# Reading a minibinder interface, mutation by mutation

The surface covered by the binder combines a helical stretch, strands and loops, and mixes aromatic side chains with acidic ones. It belongs to an SMI1/KNR4 family protein from Chitinophagaceae, possibly a single domain of it.

Target sequence: MNNADSLIKELKRFSSRIITFGDPIYDNRIPEFEMRHSLFLPKDYKYIINQTNGFSLMGNTVLGIYKISTIDSLESAYIREHNLVKVPMYKHIVPFSPDGQGNYYCFNTLEHTNGGTSCEIIFWLSNYQYTDEDKPEVVYDTFVDFVNEVFIDWTLEDYDYHGNRKK

Starting binder, 66 residues long: MSEELKELRGMSEEELIKYIEEFMKEYPDDPMVKVAGEELSKGNMNTFQYKFFVRVLLKKYPELRK

A model of the two together, with the target as the first chain:
Amino acid sequence: MNNADSLIKELKRFSSRIITFGDPIYDNRIPEFEMRHSLFLPKDYKYIINQTNGFSLMGNTVLGIYKISTIDSLESAYIREHNLVKVPMYKHIVPFSPDGQGNYYCFNTLEHTNGGTSCEIIFWLSNYQYTDEDKPEVVYDTFVDFVNEVFIDWTLEDYDYHGNRKK
Amino acid sequence: MSEELKELRGMSEEELIKYIEEFMKEYPDDPMVKVAGEELSKGNMNTFQYKFFVRVLLKKYPELRK
Repeated sequence: MNNADSLIKELKRFSSRIITFGDPIYDNRIPEFEMRHSLFLPKDYKYIINQTNGFSLMGNTVLGIYKISTIDSLESAYIREHNLVKVPMYKHIVPFSPDGQGNYYCFNTLEHTNGGTSCEIIFWLSNYQYTDEDKPEVVYDTFVDFVNEVFIDWTLEDYDYHGNRKK
Repeated sequence: MSEELKELRGMSEEELIKYIEEFMKEYPDDPMVKVAGEELSKGNMNTFQYKFFVRVLLKKYPELRK
């Protein structure tokens, strides 16, 4: 949880001109989602989402339980990607961040680590048929690692905390 | 951050594209390579997506690291 707390503090350093946060969650929607779909989300994601129901930075979005702006909720993306698309995701794969091209960064909820604090992050290619021998690519070890790199580090490489280009 | 990720810092978009083109040449049947190549040809990727694909593919195929 210390890593997740540090992540929230870092995200809050960005100007509201370039980052959008959801409101804190005060209800049971996260555990209700887990019960409804028979899965367990990693505790680091749940810790963050309870305080900021999803967030978007420089056009990249982490889905929360409620929509933020025009972006899906976690459950609306889950239902669509498991039931409505041409190649459905495996039941234990939970999409949480779209890549903008129809693919998703996802939790692999069968591969929890560190007492359920973390799970591995896979990248799910839309319209690709995976097999037992050709599995989705594992791209990050934890949700916190994904956010630190893709949202924070890569933004700060080219932009400051106000969204001004450095180069 | 891994050593590969540190090497990606400061790479121009042109350098990242050259890596993707080399992956397309060497590993044309890898589904991540195919998607990267398709999005490159469409012009749909931004710098974040170039970095993502190069990072993932250099981790998978470290022999192409320069």

All structures here are models, and whether a mutation strengthens, weakens or maintains binding is decided by computation, not measurement. Each variant is built on and compared with the template, the best design up to that point.

## The binder's helix 4 and amino terminus

Is the V56I variant expected to bind the target less well than the template? Yes, weaker binding is predicted. Binder Val56, in helix 4, rests against target Glu137 and Val139, and isoleucine keeps the same partners. Its extra carbon may fit poorly, though the contacts show no clear cause. Valine stays.

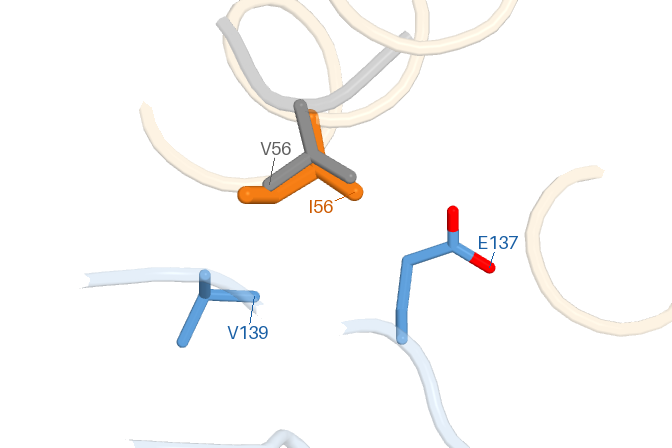
V56I beside target Glu137 and Val139, with the old side chain gray, the new one orange and target residues blue. In every panel, a dashed line is a polar contact in that particular model; only those that persist from model to model count as bonds in the text.

Which direction does predicted binding move with M1N? Upward. Met1, at the binder's tip, touches target Asp153, whereas asparagine finds no lasting partner. Elsewhere, binder Asn44 settles against target Gln101, so the benefit may be indirect. This variant becomes the template.

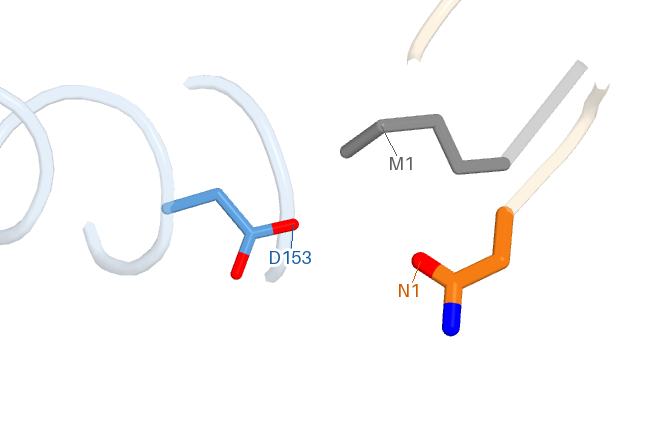
M1N with target Asp153.

If F48L were made, would you expect a stronger or weaker binder? Neither; the prediction is comparable to before. In helix 4, Phe48 lies against target Val150, Trp154 and Thr155, while leucine meets Asp153, Trp154 and Glu157 as the binder shifts. Binder Asn46 gains a hydrogen bond to the Trp154 backbone, but binder Gly10 and Asn44 lose theirs to target Glu157 and Gln101. The changes seem to cancel, and the template is kept.

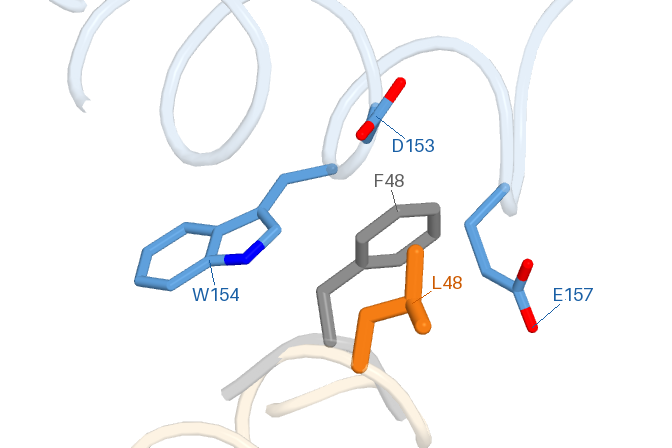
F48L with target Asp153, Trp154 and Glu157, the old binder laid onto the new pose.

Is V56I, made on this template, expected to reduce how well the binder holds the target? Yes, the predicted hold is reduced. Isoleucine again touches target Glu137 and Val139 as valine does, while binder Asn44 stops nestling against target Gln101. The repeated result suggests that this spot suits the smaller side chain, which is retained.

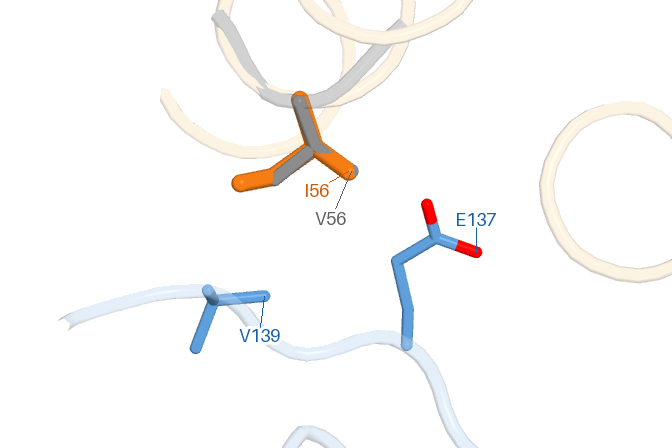
V56I next to target Glu137 and Val139.

## The target's aromatic patch and its rim

Is the M32F variant predicted to bind less well than the template? Yes, much weaker binding is expected. In binder helix 3, methionine and phenylalanine both reach target Phe123, Leu125 and Glu137. However, binder Asn44 loses target Gln101, and binder Gln49 loses its hydrogen bond to the target's Asp99 backbone. With these neighbours, the rigid ring may disturb the fit farther away. The mutation is dropped.

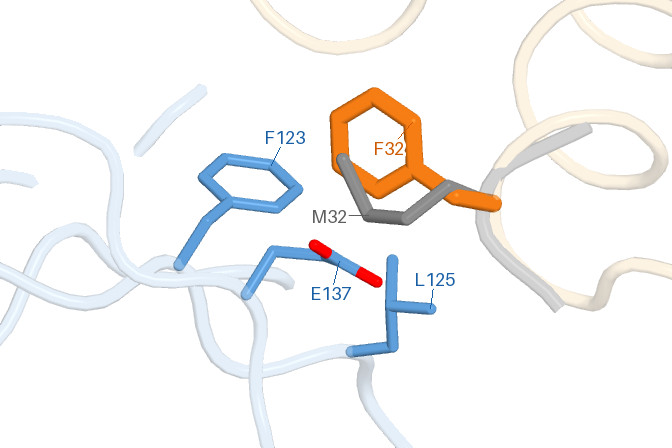
M32F among target Phe123, Leu125 and Glu137.

Which way does predicted binding move with R9K, F48M and F52R together? Downward. Binder position 9, in helix 1, only grazes target Glu157 either way, and Met48 retains just Trp154 of the old ring's partners. Phe52, in helix 4, sits among target Tyr105, Phe123, Val139 and Trp154. Arginine gives up Phe123 and Val139 and hydrogen-bonds to target Asn60 and the Asp99 backbone. A charge in this greasy pocket is plausibly costly, but no mutation is isolated, and none is kept.

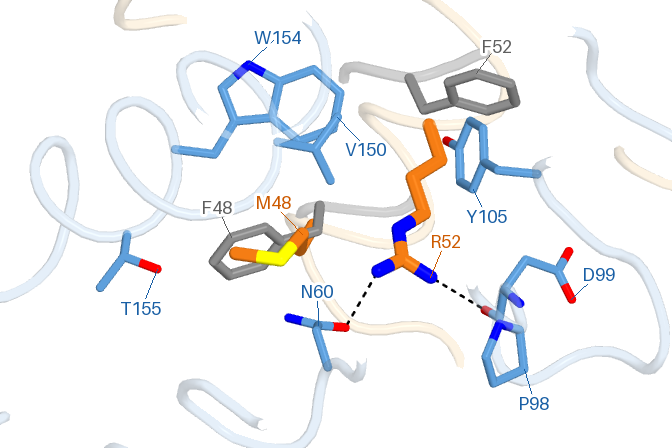
F52R and F48M with target residues including Asn60, Asp99, Tyr105 and Trp154.

If L5N, F52Y and K60E were made, would you expect a stronger or weaker binder? The prediction is far weaker, with no reliable placement on the target. In the template, binder Leu5 touches target Glu149, Phe52 fills the aromatic pocket, and Lys60 forms a salt bridge with target Glu137. Glutamate would put like charges together, and tyrosine might bury a hydroxyl, but without a trustworthy model these are guesses. The template stands.

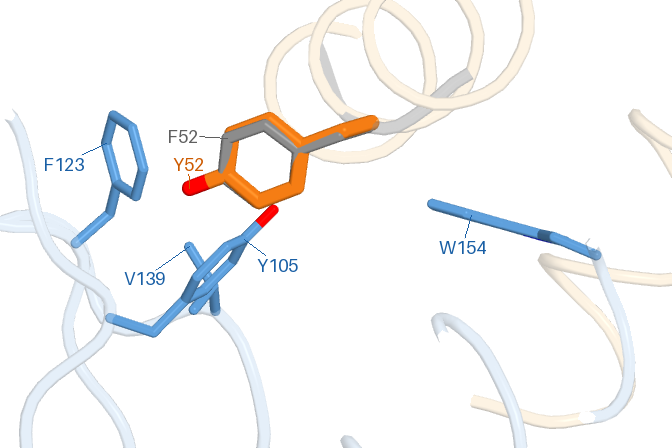
F52Y with target Tyr105, Phe123, Val139 and Trp154, the variant laid onto the earlier design's pose.

Do E39Q, F52Y and V56P loosen the binder's modelled hold? Yes, the predicted hold is greatly reduced, and how the binder would sit is uncertain. Binder Glu39, in helix 3, originally leans on target Gln101, while Phe52 and Val56 share target Val139. Proline lacks the backbone hydrogen a helix needs and could distort helix 4. Tyrosine also recurs here, though never alone. All three are discarded.

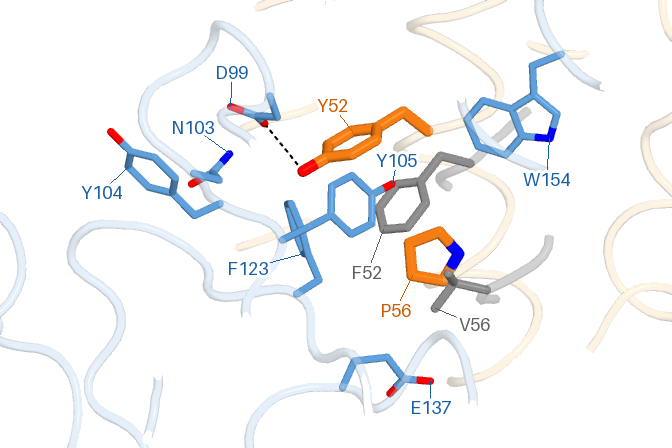
F52Y and V56P with target residues including Tyr105, Phe123, Glu137 and Trp154.

Is the L8M, V56T and K60R variant expected to bind less well? Yes, far weaker binding is predicted. Binder Leu8, in helix 1, brushes target Glu157, while methionine has no regular partner. Arg60 keeps the salt bridge to target Glu137 but not lysine's close packing, and Thr56 loses target Val139. A polar hydroxyl may suit that nonpolar neighbour poorly, although other contacts vanish too, including binder Gly10's hydrogen bond to Glu157. The template is unchanged.

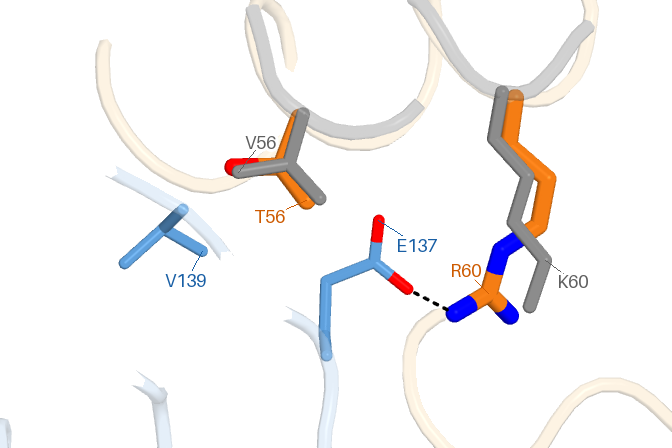
V56T and K60R with target Glu137 and Val139.

## The binder's loop and its flanking helices

Which direction does predicted binding move with N44V? Upward. In the loop between binder helices 3 and 4, Asn44 both touches target Gln101 and makes a backbone hydrogen bond with it. Valine keeps only the touch. Binder Glu39 gains a hydrogen bond to target Asn103, despite nearing the like-charged Asp99. A small rearrangement may account for the gain, and this variant becomes the template.

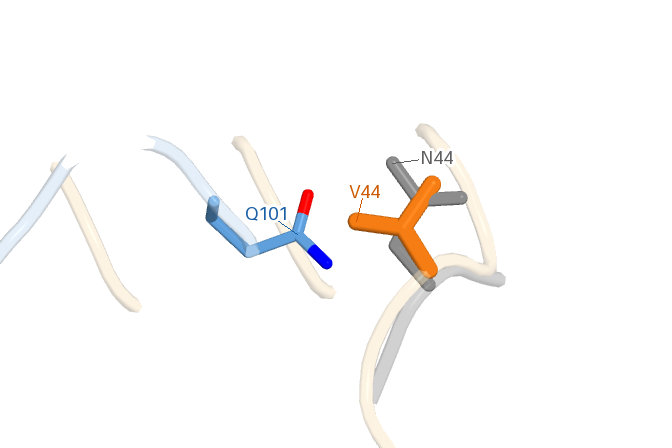
N44V beside target Gln101.

If L8R, K51S and R55M were made, would you expect a stronger or weaker binder? Much weaker, by prediction. Binder Arg8 goes beyond leucine's faint contact, reaching target Trp154 and pairing with Asp158. In helix 4, however, Ser51 loses lysine's salt bridges to target Glu157 and Asp158. Met55 touches Trp154 but forfeits arginine's salt bridge to target Glu149, hydrogen bond to the Val139 backbone and contact with Tyr140. Losing these charges on an acidic surface probably outweighs the gain, so the set is dropped.

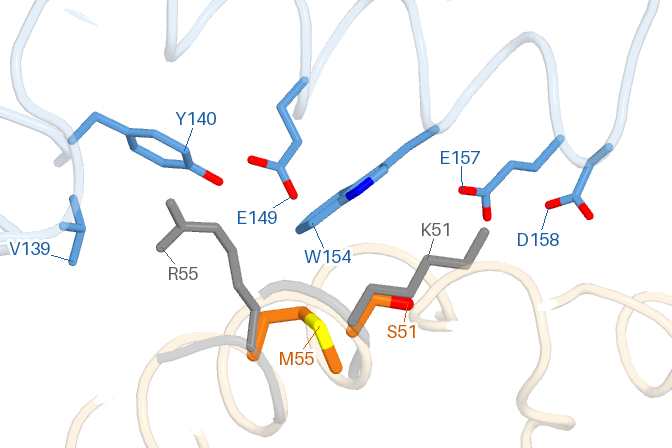
R55M and K51S with target Val139, Tyr140, Glu149, Trp154, Glu157 and Asp158.

Is M32V expected to weaken the binder's grip? Yes, the predicted grip is sharply reduced. Binder Met32 spans target Phe123, Leu125 and Glu137, whereas valine misses the first and only skims the others. Binder Asp30 also approaches the like-charged Glu137, and Glu39 loses its bond to target Asn103. Valine appears too short, and methionine stays.

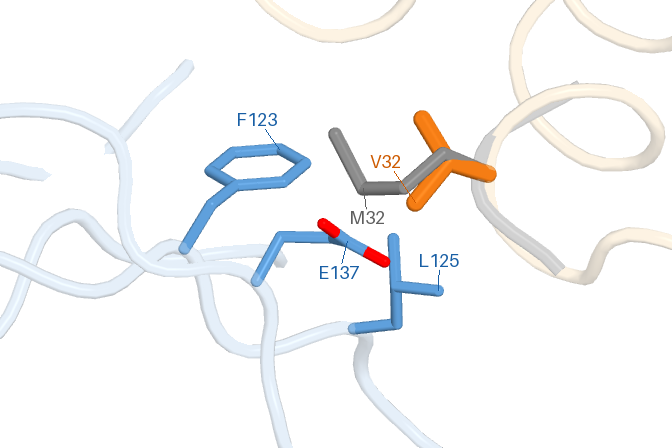
M32V with target Phe123, Leu125 and Glu137.

Is the M32F, V35F and F48L variant expected to bind less well than the template? No, better binding is predicted. The binder shifts, with Phe32 keeping target Phe123 and Glu137 but releasing Leu125. One helical turn along, Phe35 adds Phe123 to valine's contact with Leu125. Leu48 trades target Thr155 for Asp153 and Glu157 while keeping Trp154, and binder Lys42 hydrogen-bonds to target Gln101.

On an earlier template, M32F alone is predicted to be far worse and F48L neutral. The rings may cover the patch well together in the shifted pose, but V35F is never tried alone, so credit goes to the combination. It becomes the template.

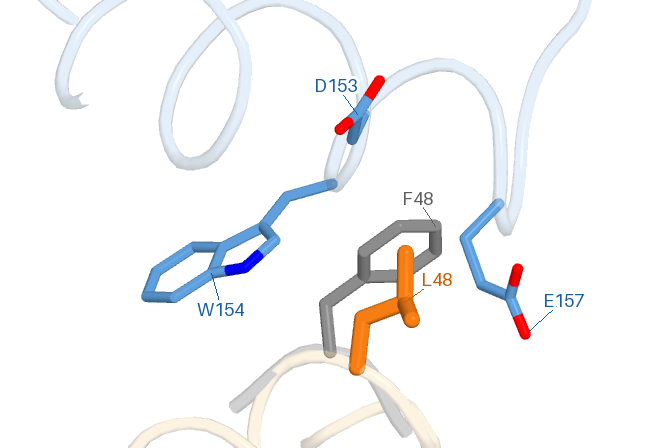
F48L with target Asp153, Trp154 and Glu157, the old binder superimposed on the new pose.

## The target's acidic edges

Which way does predicted binding move with F35Y, N46R and R55K? Downward. Binder Tyr35 keeps the ring's partners and adds a hydrogen bond to target Asp99. In the binder's loop, Arg46 forms a salt bridge with target Asp158 but surrenders asparagine's hydrogen bonds to Asp158 and the Trp154 backbone. Lys55 still pairs with target Glu149 but loses the Val139 backbone. The lost bonds may matter more than the new ones, and the template is retained.

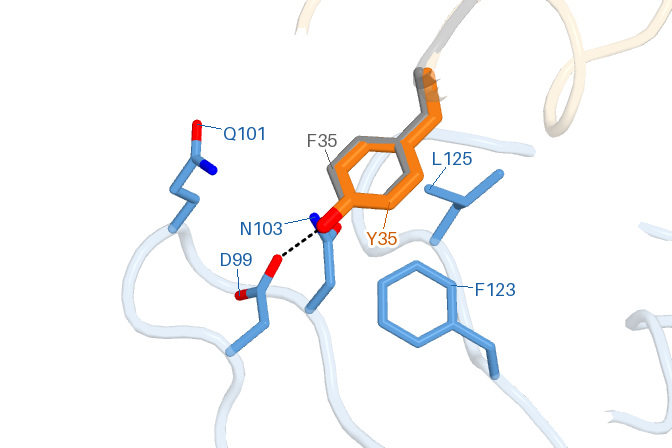
F35Y with target Asp99, Gln101, Asn103, Phe123 and Leu125.

If N46R, L48M and V56I were made, would you expect a stronger or weaker binder? Weaker, according to the prediction. Binder Arg46 again exchanges hydrogen bonds for a salt bridge to target Asp158. Met48 keeps leucine's partners and adds a backbone hydrogen bond to target Glu157, while Ile56 keeps valine's partners. Given its earlier showings, V56I is a suspect, but N46R may contribute. None is carried forward.

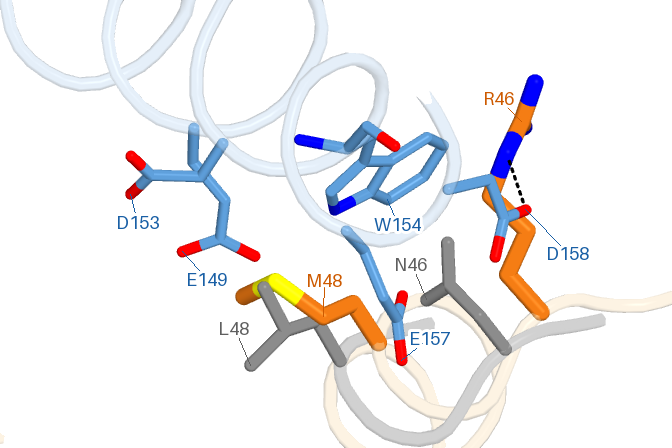
L48M and N46R with target Glu149, Asp153, Trp154, Glu157 and Asp158.

Are K42Y, Q49L and R55N expected to reduce how well the binder holds on? Yes, the predicted hold falls steeply, and no dependable arrangement emerges. In the template, binder Lys42 bonds to target Gln101, Gln49 lies against target Trp154, and Arg55 links target Glu149 and Val139. Asparagine is short and uncharged, so it probably cannot replace arginine, but the effects cannot be separated. The template remains.

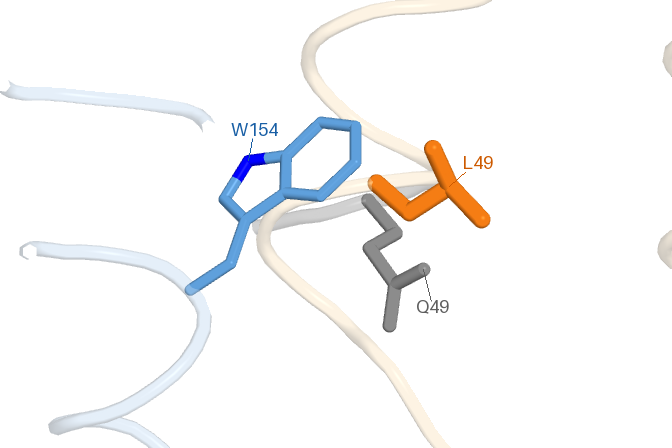
Q49L with target Trp154, the variant laid onto the earlier design's pose.

## What this target wants

The best design carries M1N, M32F, V35F, N44V and F48L. It is predicted to bind far better than the start, with a confidently modelled interface.

Final sequence: NSEELKELRGMSEEELIKYIEEFMKEYPDDPFVKFAGEELSKGVMNTLQYKFFVRVLLKKYPELRK

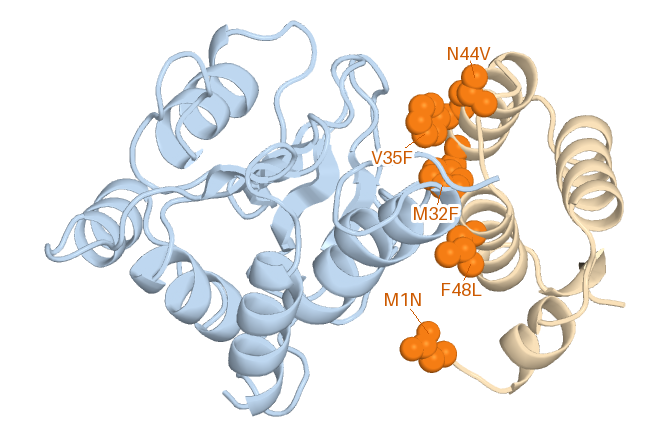
The whole final complex, with the target pale blue, the binder pale orange and side chains that differ from the start as orange spheres.

The predictions favor a nonpolar centre. Binder Phe32 and Phe35 together cover target Phe123 and Leu125, Leu48 and Phe52 flank target Trp154, and compact Val56 meets target Val139. Valine is also preferred to asparagine at binder position 44.

Around that centre, they favor polar side chains that suit an acid-rich rim: binder Arg55 for target Glu149 and the Val139 backbone, Lys60 for Glu137, Asn46 for Asp158 and the Trp154 backbone, and Glu39 and Lys42 for Gln101. These preferences, like that for Phe52, are less certain because the residues are only replaced alongside others.

The predictions disfavor isoleucine at binder position 56, valine at 32, and phenylalanine at 32 without its accompanying mutations. Variants that put a polar group at 52 or remove Arg55 also fare worse, even when they gain a hydrogen bond or salt bridge.